A minibinder for the ATP synthase epsilon subunit of Sporomusa

The binder covers a patch of beta strands and adjoining loops on the F1 epsilon subunit of Sporomusa ATP synthase, a surface of both nonpolar and charged side chains. It is 69 residues long and lays two helices across the patch. All structures and binding outcomes here are computational estimates, and none has been measured.

Target sequence: MSKTLRLEVMNPDHRVYEGQVSMVIVRATTGEMGILPGHAPLVALLDARPVRIRHEEGELQIPVNGGILLVKPDLVTILSAH

Starting binder: SNMTPEELAEARRYKRKRLRTIHEMYTAAKDLYDALVAAGDEKDAAEIKELEQTMEFLTKLRAWVLKLP

Predicted starting complex, target first:
Amino acid sequence: MSKTLRLEVMNPDHRVYEGQVSMVIVRATTGEMGILPGHAPLVALLDARPVRIRHEEGELQIPVNGGILLVKPDLVTILSAH
Amino acid sequence: SNMTPEELAEARRYKRKRLRTIHEMYTAAKDLYDALVAAGDEKDAAEIKELEQTMEFLTKLRAWVLKLP
């Protein structure tokens, strides 16, 4: 069974993305990081770079203009600036 | 704006979810900030500054979300 995590990407006024993914790749101010299911909890400030996601059908990019990342073992939440 | 009752209920749920998420993010940042400040290790100065910026950002974001329908 492939492991997945839930990703939620929210703007202040609407939801941008919601779904199960196998990996989330972000550019934090401290560097690029990849988040897999079961990743340890963390919070990070994001650069204005696209969030890359992978799931079983492929890869796509979600535009994010800065924001905050919150990681839990099976949930990644990104709250964008805009 | 003339929202249906369903549209209004969804907007209220989304607003509560954003506010709860902001609170969780702020709490995580504050807990780490407090721990690093208490440790007093000068190698953590850059991380302490980034946590301050994160908390300031979340405070502004909360204010913005509170103004939304």

Every replacement is made in the binder. Each mutant is built from and compared with the reference, meaning the best design so far, initially the starting binder.

The first mutant has isoleucine in place of Leu68, a loop residue resting on target Pro12. The replacement is predicted to be binding-neutral, so Leu68 stays. Isoleucine only grazes the proline, which suggests that this contact contributes little.

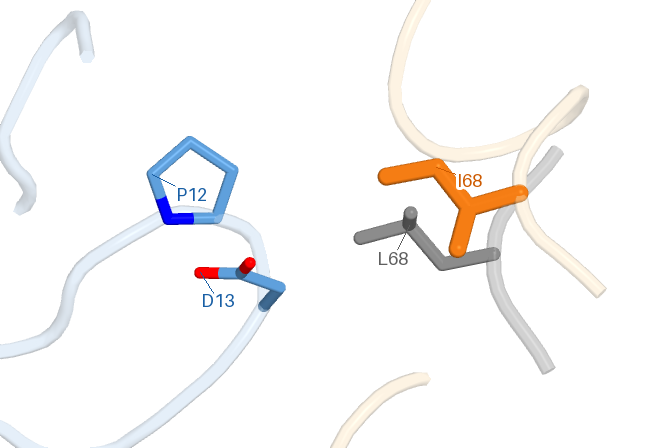
Isoleucine in place of Leu68 near target Pro12 and Asp13, with the old side chain gray, the new one orange and target residues blue. Here and below, any dashes link polar atoms that lie close in one sampled model; the text counts only contacts that most of the models share.

The next mutant combines aspartate in place of Tyr14 with arginine in place of Phe57. On helix 1, Tyr14 lies against target Met10, Asp13, His14 and Arg15 and hydrogen-bonds to the target backbone; on helix 2, Phe57 covers target Gly67, Ile68 and Ala81. The mutant behaves as a compromised binder in the prediction and is dropped. No reliable pose emerges. Trading aromatic rings for charges probably costs packing, but neither replacement can be blamed individually.

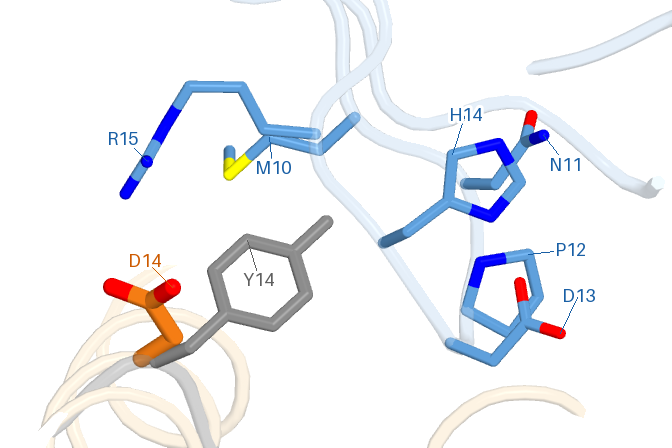
Aspartate in place of Tyr14, overlaid on the reference pose beside target Met10 through Arg15.

Now consider tyrosine in place of Phe57, adding a hydroxyl to the ring over target Gly67, Ile68 and Ala81. When it is introduced, the modelled complex is about as tight as before, and Phe57 remains. Tyrosine loses the glycine contact but keeps the other two, so either ring apparently serves.

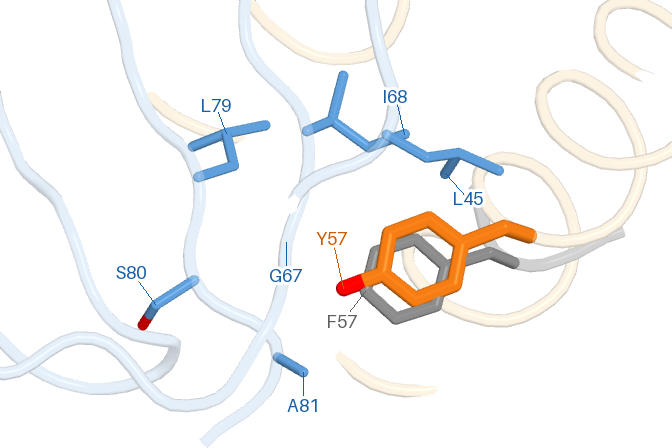
Tyrosine in place of Phe57, near target Gly67, Ile68 and Ala81.

Leucine in place of Met25 alters a helix 1 residue nestled among target Ile68, Leu70, Thr77 and Leu79. As a result, predicted affinity is lost, and Met25 stays. The mutant cannot be placed with confidence. Since leucine is also nonpolar, the site may depend on methionine's reach and flexibility.

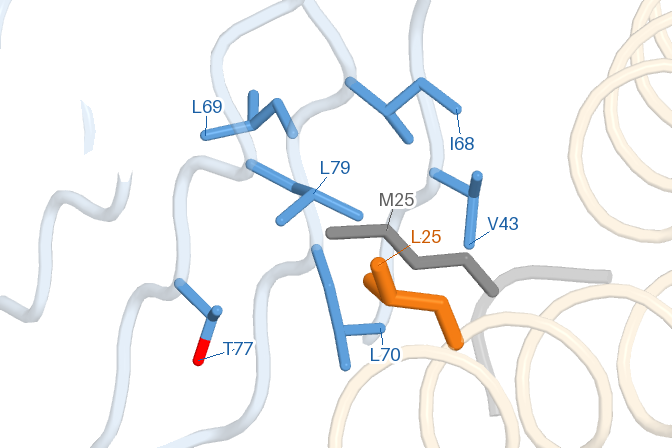
Leucine in place of Met25, among target Ile68, Leu70, Thr77 and Leu79.

Glutamine in place of Met25 offers the same strand residues an unbranched chain ending in an amide. The computed effect on binding is strongly negative, and the reference stands. There is no dependable structure to inspect, but burying a polar group among mostly nonpolar neighbours is a plausible cost.

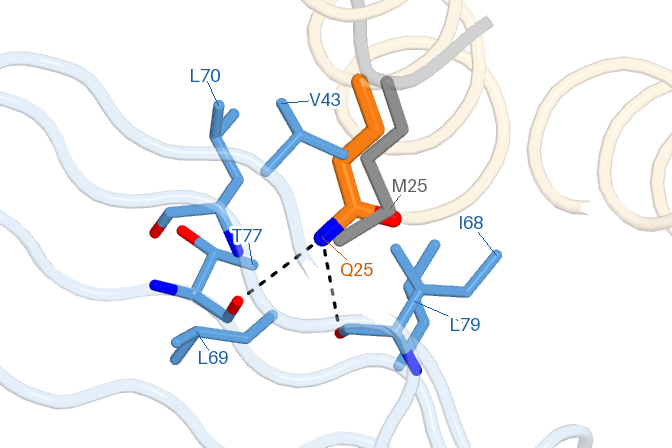
Glutamine in place of Met25, facing target Ile68, Leu70, Thr77 and Leu79.

Histidine in place of Met25 brings a ring to that same cluster. This mutant seems, by prediction, to bind less strongly than the reference and is set aside. Its pose is uncertain; a rigid, polar ring presumably cannot mimic a pliable, nonpolar chain.

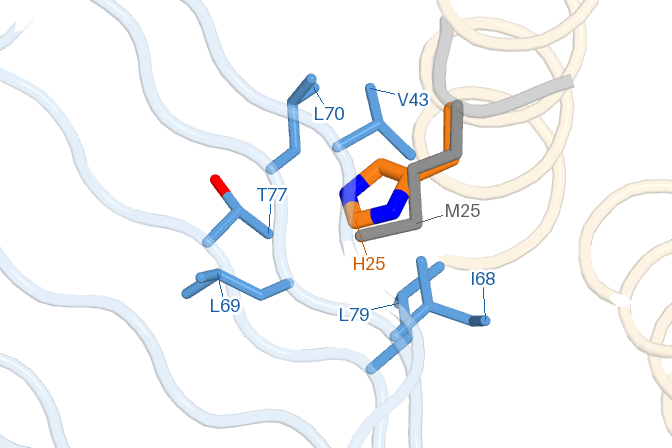
Histidine in place of Met25, beside target Ile68, Leu70, Thr77 and Leu79.

Next comes valine in place of Arg18, a helix 1 residue that leans on target Pro12 and hydrogen-bonds to its backbone. The replacement is a large predicted gain for binding, and this mutant becomes the reference. Val18 gives up the hydrogen bond but packs against target Met10, Pro12 and Leu79. Elsewhere, binder Thr54 meets target Ile68, while binder Thr21 eases off target Met10. A compact hydrocarbon probably suits this nonpolar spot better than arginine, whose charge is costly to remove from water.

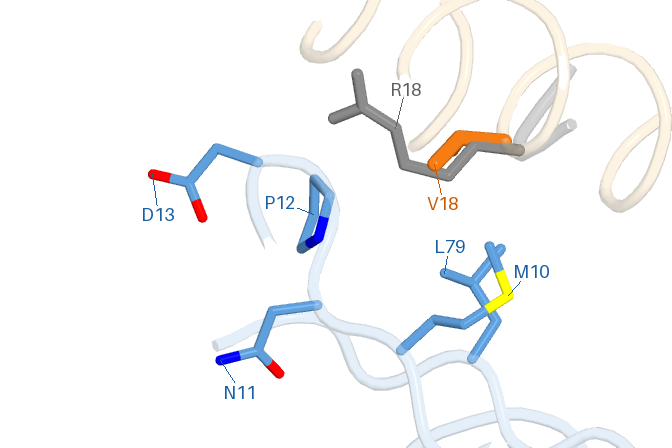
Valine in place of Arg18, near target Met10, Pro12 and Leu79.

Leucine in place of Ala29 enlarges a helix 1 residue that just brushes target Val43. In the model, the mutant behaves as a binder equivalent to the reference, so Ala29 stays. Leucine settles on Val43 and binder Thr54 reaches target Leu45, but binder Leu68 leaves target Pro12. These changes may offset one another.

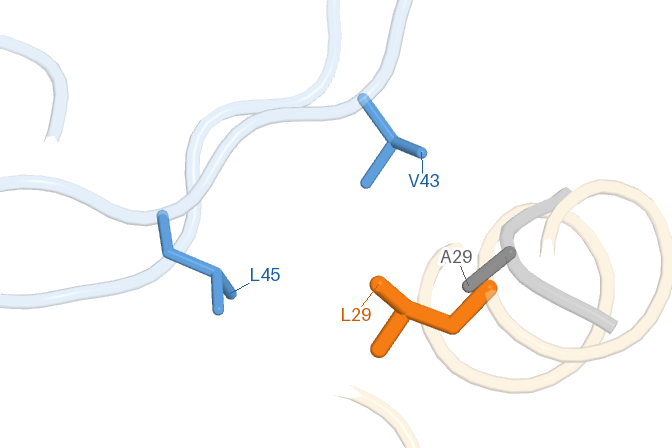
Leucine in place of Ala29, near target Val43 and Leu45.

Arginine in place of Ala29 puts a long, charged chain at that same light contact with target Val43. With it, the predicted complex is much weaker, and the mutant is discarded. No trustworthy pose results, but length and charge may both be hard to accommodate beside this nonpolar surface.

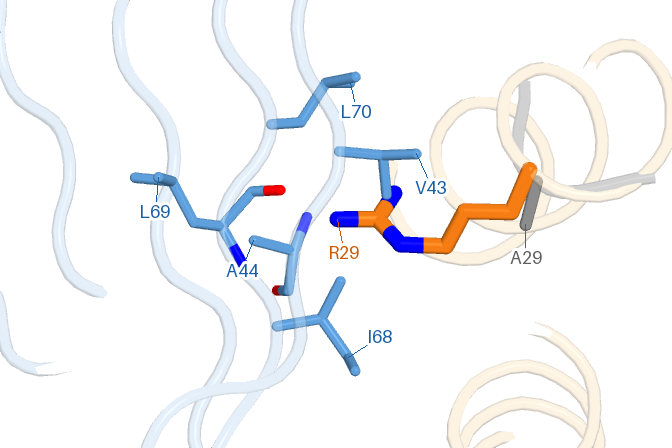
Arginine in place of Ala29, overlaid on the reference pose near target Val43, Ile68 and Leu70.

Another mutant pairs asparagine in place of Tyr14 with tyrosine in place of Thr21. Tyr14 lies along the target stretch from Met10 to Arg15, while Thr21 only skims target Met10, Thr77 and Leu79. Much computed affinity is lost as a result, and neither replacement is kept. The binding geometry is unresolved; the cause could be the missing ring at 14, crowding at 21, or both.

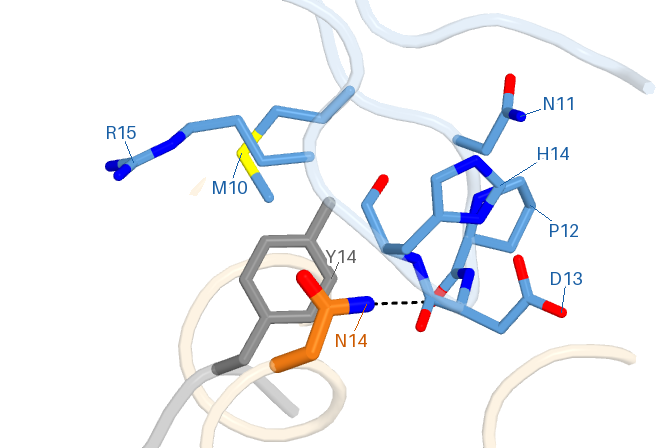
Asparagine in place of Tyr14, alongside target Met10 through Arg15.

Lysine in place of Glu47 reverses the charge of a helix 2 residue with no consistent target contact. The predicted effect on binding is positive, and Lys47 joins Val18 in the reference. Lysine donates a hydrogen bond to the backbone of target Val43, something a charged glutamate cannot do, which may explain the gain.

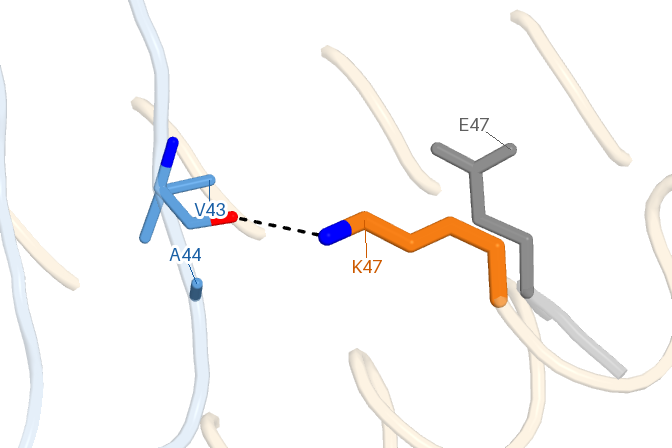
Lysine in place of Glu47, near target Val43 and Ala44.

Serine in place of Leu32 comes together with tryptophan in place of Glu50. Leu32, on helix 1, hardly reaches target Val43; Glu50, on helix 2, lies against target Leu45 and hydrogen-bonds to its backbone and to target Thr29. It seems from the prediction that this mutant binds less strongly, so the reference holds. Ser32 makes no lasting contact. Trp50 keeps the Thr29 bond and touches target Thr30, Val43 and Ala44, but the backbone bonds from binder positions 47 and 50 disappear. Their loss may outweigh the new packing, though the two replacements cannot be separated.

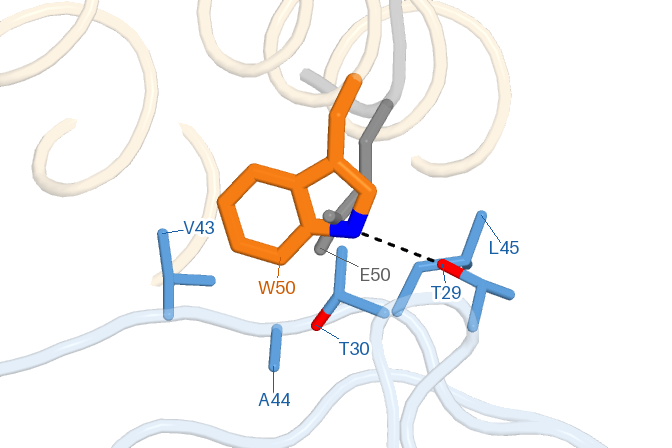
Tryptophan in place of Glu50, near target Thr29, Thr30, Val43, Ala44 and Leu45.

Glutamine in place of Glu24 neutralizes the helix 1 residue that forms a salt bridge with target Lys72. The replacement is computed to be binding-neutral and is not carried forward. Glutamine makes only glancing contact with target Leu70 and Lys72. The bridge probably adds little, as is common where water competes for the charges.

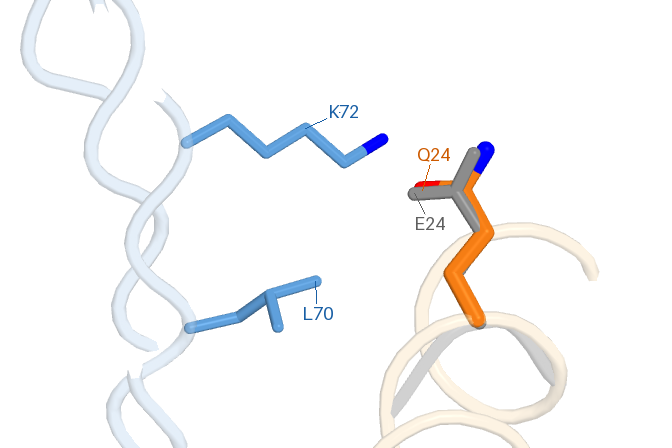
Glutamine in place of Glu24, beside target Leu70 and Lys72.

Arginine in place of Thr21 lengthens a side chain in faint contact with target Met10, Thr77 and Leu79. The mutant is predicted to behave much like the reference, which keeps Thr21. Arginine forms a salt bridge with target Glu8 and lies across target Met10 and Thr77, and further bridges appear nearby. However, binder Lys17 approaches the like-charged target Arg6, and binder Tyr14 loses its bond to the backbone of target Arg15, perhaps cancelling the benefit.

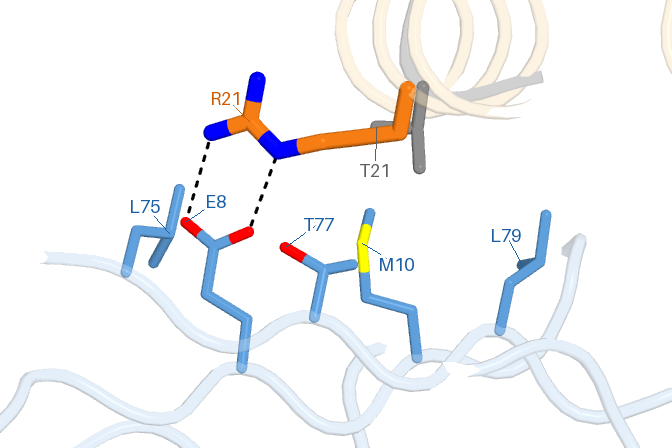
Arginine in place of Thr21, near target Glu8, Met10 and Thr77.

Phenylalanine in place of Ala28 adds a ring where helix 1 meets target Val43. When it is introduced, the complex is essentially no different in predicted strength, and Ala28 remains. The ring spreads over target Pro41, Leu42, Val43 and Leu70; the contacts do not explain why this brings no gain.

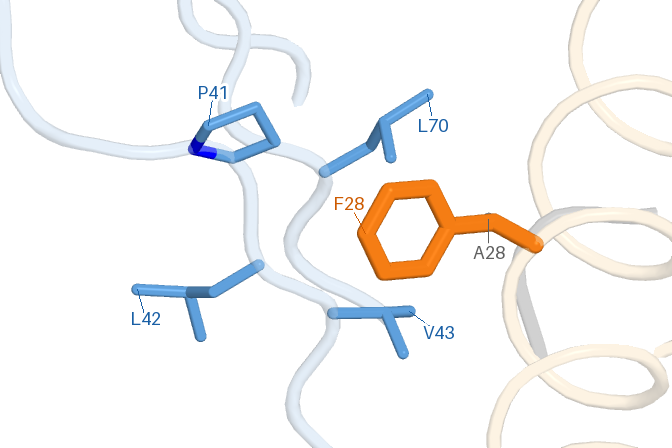
Phenylalanine in place of Ala28, by target Pro41, Leu42, Val43 and Leu70.

Now take tyrosine in place of Ala29 with methionine in place of Lys47. The alanine lightly touches target Val43, and the lysine bonds to that residue's backbone. As a result of the pair, predicted affinity falls sharply, and both are rejected. Tyr29 contacts target Val43 and Ile68, Met47 finds no steady partner, and binder Glu50 loses its hold on target Leu45. The lost backbone bonds may matter, as may the ring's bulk, but their shares are unknown.

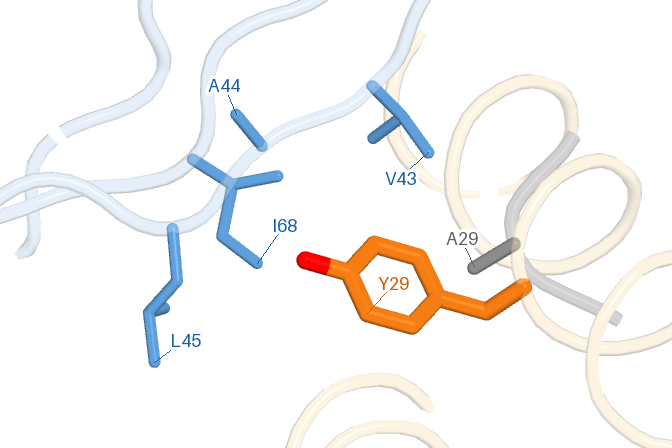
Tyrosine in place of Ala29, near target Val43, Leu45 and Ile68.

On helix 2, isoleucine in place of Thr54 accompanies threonine in place of Leu61. Thr54 rests on target Ile68, and Leu61 on target Pro12 and Leu79. The modelled effect on binding is positive, and both enter the reference. Ile54 spans target Val43, Ala44, Leu45 and Ile68, while Thr61 retains only the proline contact. Fuller nonpolar packing at 54 is a plausible reason, but contacts also shift elsewhere, and neither replacement is tested alone.

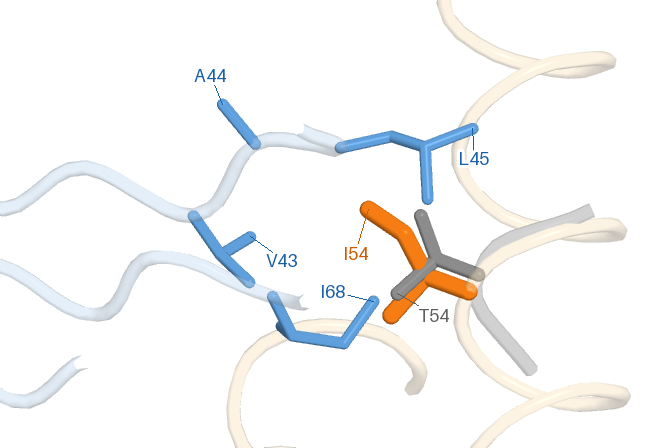
Isoleucine in place of Thr54, among target Val43, Ala44, Leu45 and Ile68.

The best design overall carries Val18, Lys47, Ile54 and Thr61. Its interface is modelled with confidence, and it is predicted to bind far better than the starting binder.

Final sequence: SNMTPEELAEARRYKRKVLRTIHEMYTAAKDLYDALVAAGDEKDAAKIKELEQIMEFLTKTRAWVLKLP

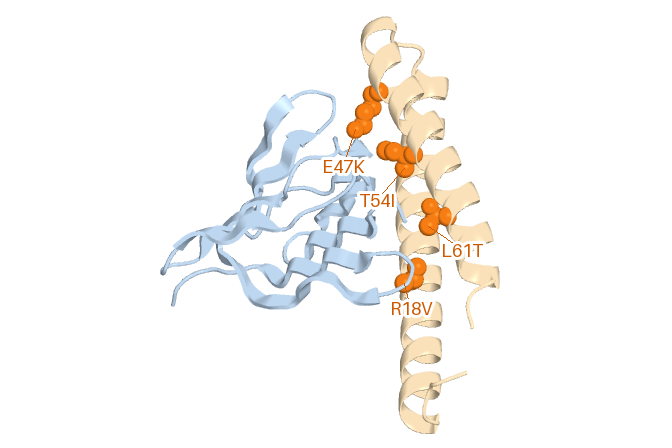
The whole final complex, with the target pale blue, the binder pale orange and side chains that differ from the start as orange spheres.

Against this target, the predictions favor a closely fitted nonpolar centre: a compact side chain such as valine at binder position 18, beside target Met10 and Pro12, and flexible methionine at 25, over target Ile68, Leu70 and Leu79. They favor binder Ile54 and Thr61 as a pair, and accept phenylalanine or tyrosine at 57. Around this centre, they favor keeping binder Tyr14, Lys47 and Glu50, which hydrogen-bond to the target backbone, although only position 47 is tested alone.

Extra packing from binder position 28 or 29, or extra salt bridges around 21, brings no predicted advantage. The choices to avoid are arginine at 18 or 29, glutamate at 47, and leucine, histidine or especially glutamine at 25. On the less direct evidence of paired replacements, the predictions also disfavor small polar residues at 14, tyrosine at 29 and tryptophan at 50.